Client: What is the target, and where does the binder sit?

Consultant: It is a CesT family type III secretion system chaperone from Enterobacterales, possibly a single domain. The site combines an exposed strand, the loop leading into it and nearby helices.

Client: The target sequence is: MTNEELLLLFGEYVGIRHLRFDISRSCQLQIGSDFLVMINEISEERLLLNAVVGKITPQGAEQSALTILSMNMLFAHVEGPYVTFDPHQNILMLSRPLETIGLDAMAMEESIRYLLQNVEHIRGALEEKEVALKIDIS

The starting design, a 67-residue minibinder, is: NDYNNKPIPITMDQVEKVLDDLDAQGIELLLHLVVIRPDGYIDITLRFEKDGIEKQRIYRIKQEPRQ

How do they meet?

Consultant: The binder's first strand pairs with the target's strand around Gln28 and Gln30, while its first helix lies along the target's loop from Arg17 to Arg20. All structures and outcomes here are model predictions, so experiments might show something different. Each variant is compared with the parent sequence, meaning the best design so far.

Client: What does Leu19Ile + Leu29Met do, in the binder's first helix and the following loop?

Consultant: The pair is predicted to impair binding. Ile19 still touches the target's His18 and Arg20. Met29 keeps its backbone hydrogen bond to target Ile23 but loses leucine's packing against Arg20 and Asp22. That loss may matter, though either substitution could be responsible.

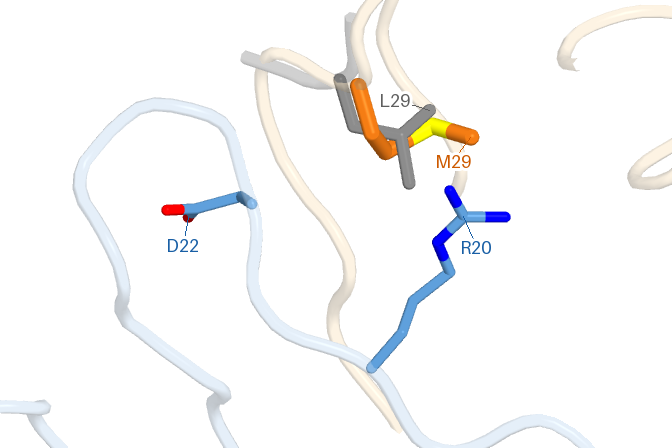
Leu29Met beside target Arg20 and Asp22, with the old side chain gray, the new one orange and target residues blue. The close-ups each come from a single predicted structure, whose polar contacts are dashed; some don't hold up in repeat predictions, and the text doesn't count them.

Client: And Val34Ile, in the first strand?

Consultant: It ranks about the same, so the parent sequence stays. Both side chains nestle against the target's Ile16, Leu19 and Leu29, with backbone bonds to Gln28 and Gln30. This hydrophobic patch seems to accept either branched residue.

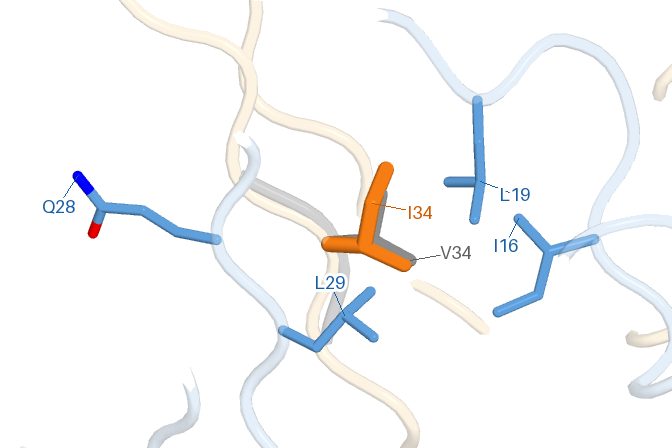
Val34Ile with target Ile16, Leu19, Gln28 and Leu29.

Client: What about its neighbor, Val35Gln?

Consultant: That ranks worse. Glutamine keeps valine's contact with target Gln30 and even adds a hydrogen bond, so the contacts don't explain the result. One possibility is that valine, which branches close to the backbone, supports the strand better.

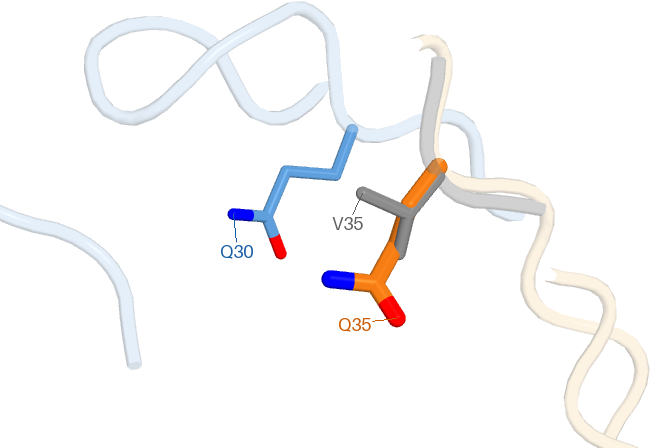
Val35Gln next to target Gln30.

Client: How does Leu33Lys fare, on the same strand?

Consultant: It is predicted to improve binding and joins the parent sequence. Leucine touches only target Gln28, whereas lysine lies along both Gln28 and Gln30 and hydrogen-bonds to the latter. A long side chain with a polar tip probably suits these glutamines.

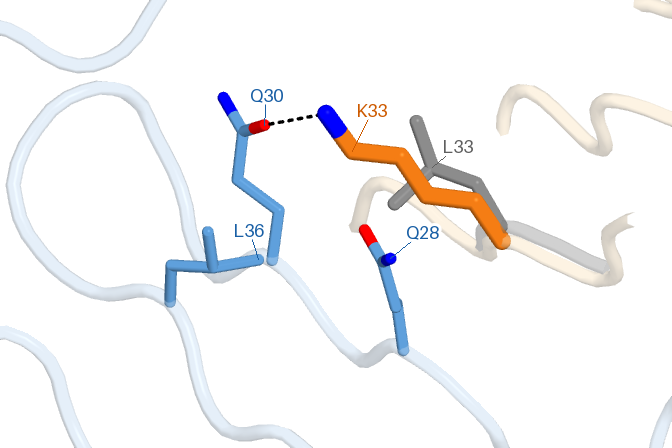
Leu33Lys with target Gln28, Gln30 and Leu36.

Client: And His32Phe, one position earlier?

Consultant: This ranks better and is carried forward with Lys33. Histidine's hydrogen bond to the backbone of target Arg20 goes, but phenylalanine keeps the contacts with Leu19 and Arg20 and also reaches Cys27. Filling that space with a nonpolar ring appears to be worth more than the bond.

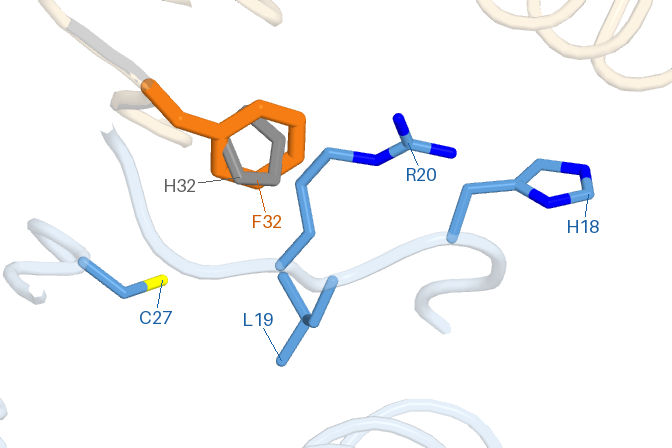
His32Phe among target His18, Leu19, Arg20 and Cys27.

Client: What happens with Leu29Gly in the loop?

Consultant: It ranks far worse. Leucine's packing against target Arg20 and Asp22 disappears, and a backbone bond to Arg20 replaces the one to Ile23. The binder's Asp23 also loses its salt bridge to Arg20, and its Leu19 and Glu28 lose contacts. The leucine likely anchors this whole region, which flexible glycine cannot do.

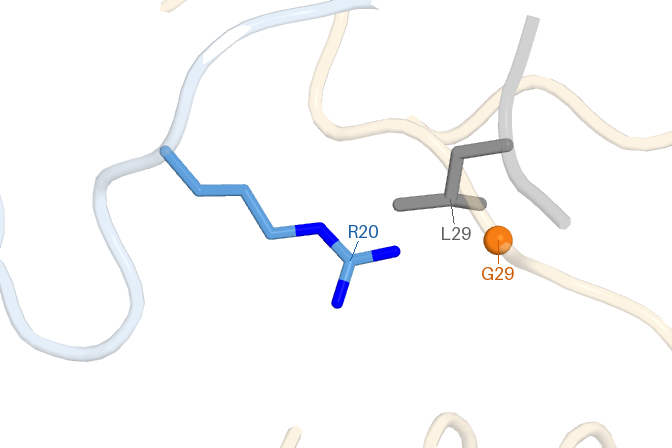
Leu29Gly near target Arg20, with the old binder laid onto the new pose.

Client: What of Met12Gln + Glu28Leu, in the helix and loop?

Consultant: Predicted binding is essentially unchanged, and neither is kept. Gln12 retains methionine's contact with target Arg17 but not His18, while Leu28 rests against target Ile23 as glutamate does. Both positions look tolerant, unless their effects cancel.

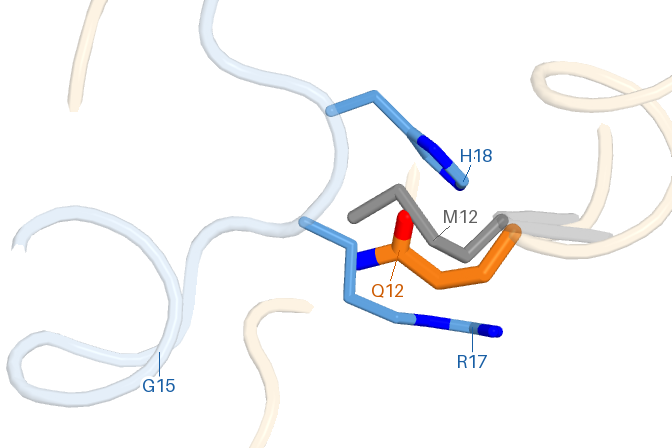
Met12Gln with target Gly15, Arg17 and His18.

Client: How about Lys33Tyr?

Consultant: It ranks level with the parent sequence, so lysine stays. Tyrosine also spans target Gln28 and Gln30 and hydrogen-bonds to Gln30. It adds a contact with target Leu36, while neighboring binder residues lose some packing. This suggests that reach and hydrogen bonding matter more here than positive charge.

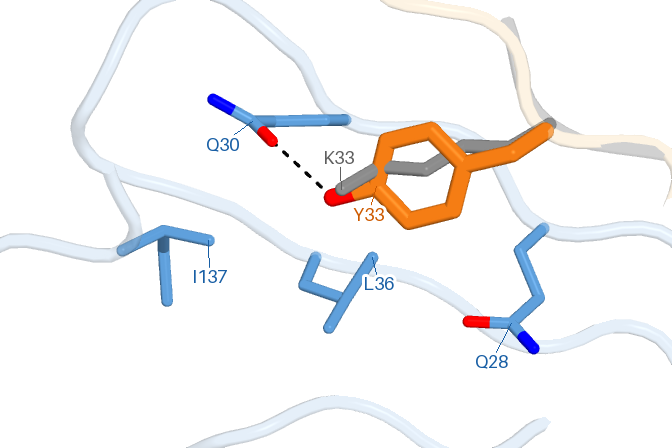
Lys33Tyr with target Gln28, Gln30, Leu36 and Ile137.

Client: And Phe32Ala?

Consultant: Alanine is predicted to impair binding. The backbone bond to target Gln28 survives, but a methyl group cannot cover Leu19, Arg20 and Cys27 as the ring does. Strand pairing alone apparently cannot make up for that.

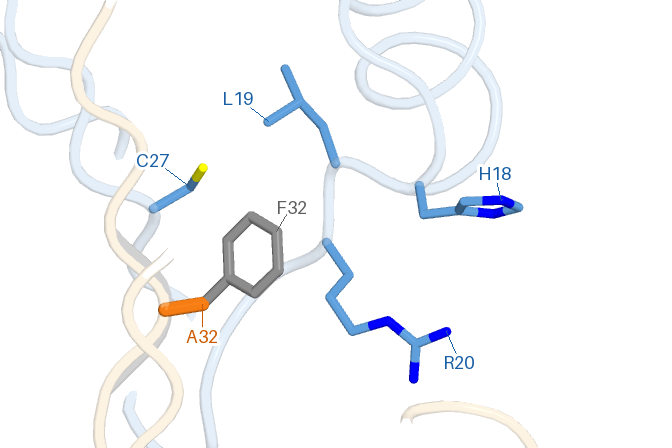
Phe32Ala facing target His18, Leu19, Arg20 and Cys27.

Client: What does Leu29Phe + Gln67Met do, in the loop and at the binder's C-terminus?

Consultant: Together they rank worse. Phe29 keeps leucine's contacts. Met67 trades a backbone bond with target Tyr13 for packing against Val14 and Ile31, and salt bridges vanish between binder Glu64 and target Arg17 and between binder Arg66 and target Glu109. The rearranged tail may be the cost, but the substitutions aren't separated.

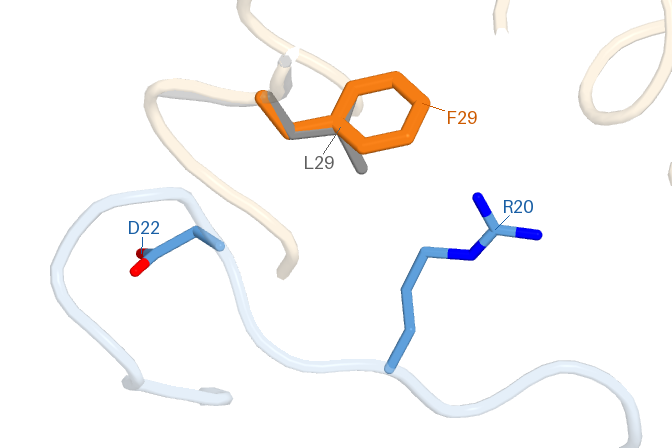
Leu29Phe beside target Arg20 and Asp22.

Client: And Glu28Asn + Leu31Asp, in the loop and first strand?

Consultant: This variant is predicted to impair binding. Asn28 still touches target Ile23. Asp31 swaps leucine's packing against target Gln28 for a hydrogen bond, but brings a negative charge close to target Asp22. Repulsion is a plausible cause, although binder Arg66 also loses its salt bridge to target Glu109.

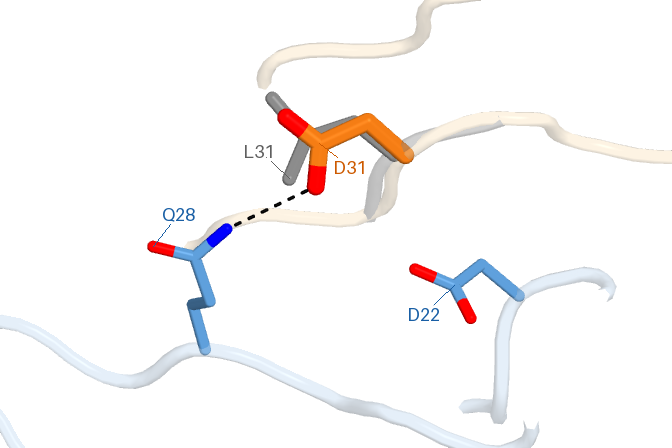
Leu31Asp with target Asp22 and Gln28.

Client: How does Val35Thr + Gln63Arg compare, in the strand and tail?

Consultant: It ranks about the same and is not adopted. Threonine, branched like valine, keeps the contact with target Gln30. Arginine hydrogen-bonds to the backbone of target Val14 just as glutamine does, so little changes at the interface.

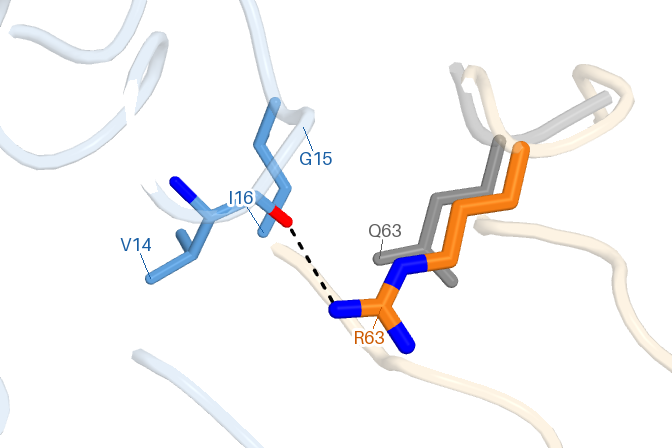
Gln63Arg near target Val14, Gly15 and Ile16.

Client: What about Val15Tyr + Val35Thr, in the helix and strand?

Consultant: The combination is predicted to improve binding, and both enter the parent sequence. Val15 has no steady target contact, but tyrosine reaches target His18, while Thr35 stays against Gln30. Binder Glu16 takes over from Asp13 in the salt bridge to target Arg17 and hydrogen-bonds to His18. Since Thr35 brings no gain in the previous pairing, tyrosine is the likelier contributor, though it is not tested alone.

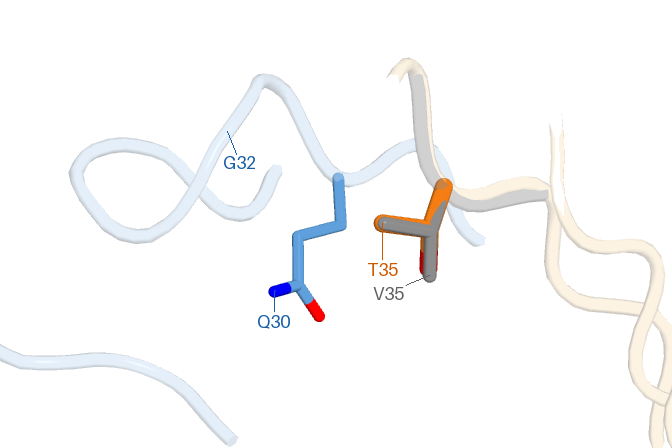
Val35Thr with target Gln30 and Gly32.

Client: And Tyr15Asn + Gln63His?

Consultant: That pair ranks worse. The shorter asparagine only grazes target His18, and binder Glu16 loses its bonds to Arg17 and His18. His63 preserves glutamine's contacts with target Val14 and Gly15, although binder Glu64 loses its backbone bond to Gly15. This fits a useful role for the tyrosine ring without clearing His63.

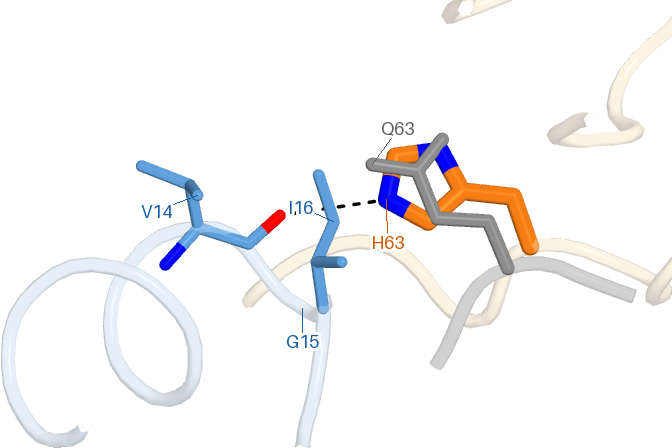
Gln63His near target Val14, Gly15 and Ile16.

Client: What does Glu64Gln do in the tail?

Consultant: It leaves predicted binding much as it is, so glutamate remains. Either residue makes a backbone bond to target Gly15 and lies against Gly15 and Arg17. The negative charge seems dispensable here.

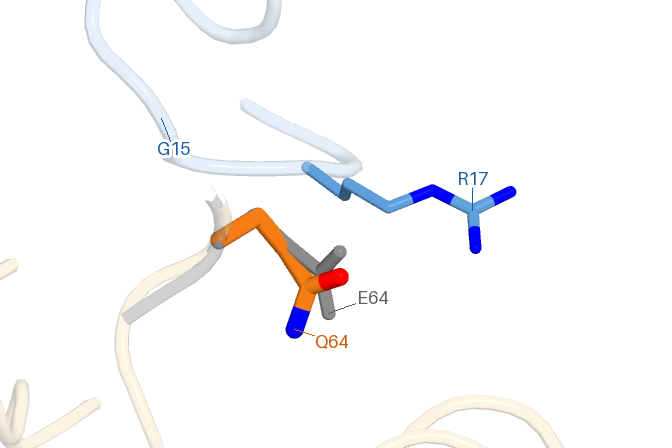
Glu64Gln with target Gly15 and Arg17.

Client: And Glu28Asp + Ile42Val, in the loop and second strand?

Consultant: There is no real change in rank, and the parent sequence stands. Asp28 maintains the contact with target Ile23, and Val42, like isoleucine, merely brushes target Ile16. Shortening these side chains apparently removes little that is used.

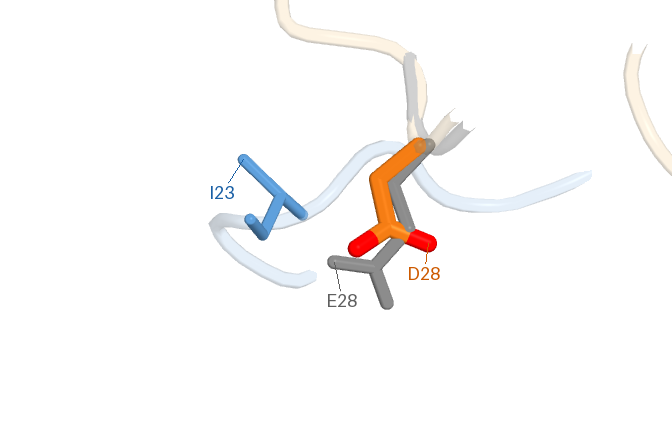
Glu28Asp next to target Ile23.

Client: How does Phe32Trp fare?

Consultant: Tryptophan is predicted to impair binding. It keeps the contacts with target Leu19 and Arg20 but touches His18 instead of Cys27, and binder Val34 loses its contact with target Leu19. The larger ring probably fits less well and disturbs its neighbor.

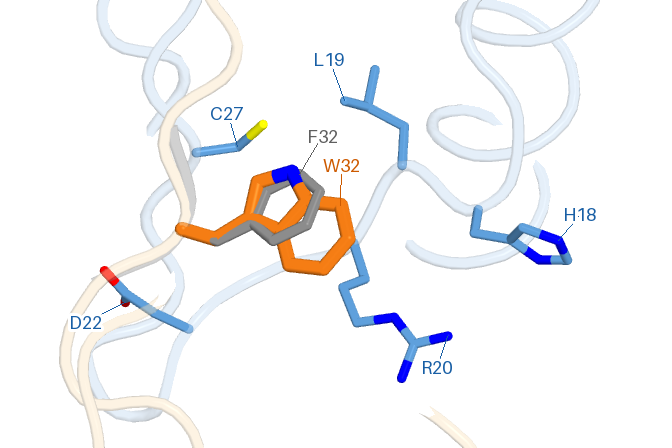
Phe32Trp among target His18, Leu19, Arg20, Asp22 and Cys27.

Client: Which design is best overall?

Consultant: The one carrying Val15Tyr + His32Phe + Leu33Lys + Val35Thr. It ranks far better than the starting design, and its interface is predicted with confidence.

Its sequence is: NDYNNKPIPITMDQYEKVLDDLDAQGIELLLFKVTIRPDGYIDITLRFEKDGIEKQRIYRIKQEPRQ

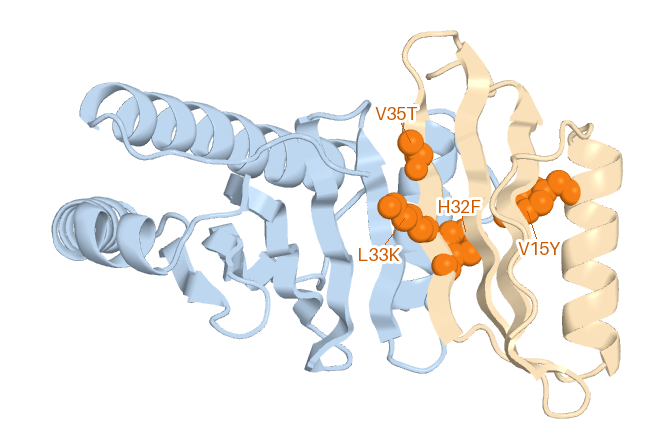
The whole final complex, with the target pale blue, the binder pale orange and side chains that differ from the start as orange spheres.

Client: So what does this target want from a binder?

Consultant: The predictions favor a strand paired with the backbone of target Gln28, Gln30 and Gly32. On one face, binder position 32 does best with phenylalanine, reaching target Cys27, while branched hydrophobic residues at 34 and 36 cover the patch around target Ile16. On the other face, binder position 33 suits lysine or tyrosine, which can hydrogen-bond to target Gln30, and 35 suits valine or threonine.

Beside the strand, the predictions favor binder Leu29 against target Arg20 and Asp22, and probably Tyr15 against target His18. Acidic binder residues at 16 and 23 pair with target Arg17 and Arg20. Binder positions 28 and 64 appear more forgiving.

The binder substitutions to avoid, on these predictions, are glycine at 29 above all, then alanine or tryptophan at 32, glutamine at 35 and, less certainly, a negative charge at 31, close to the target's Asp22.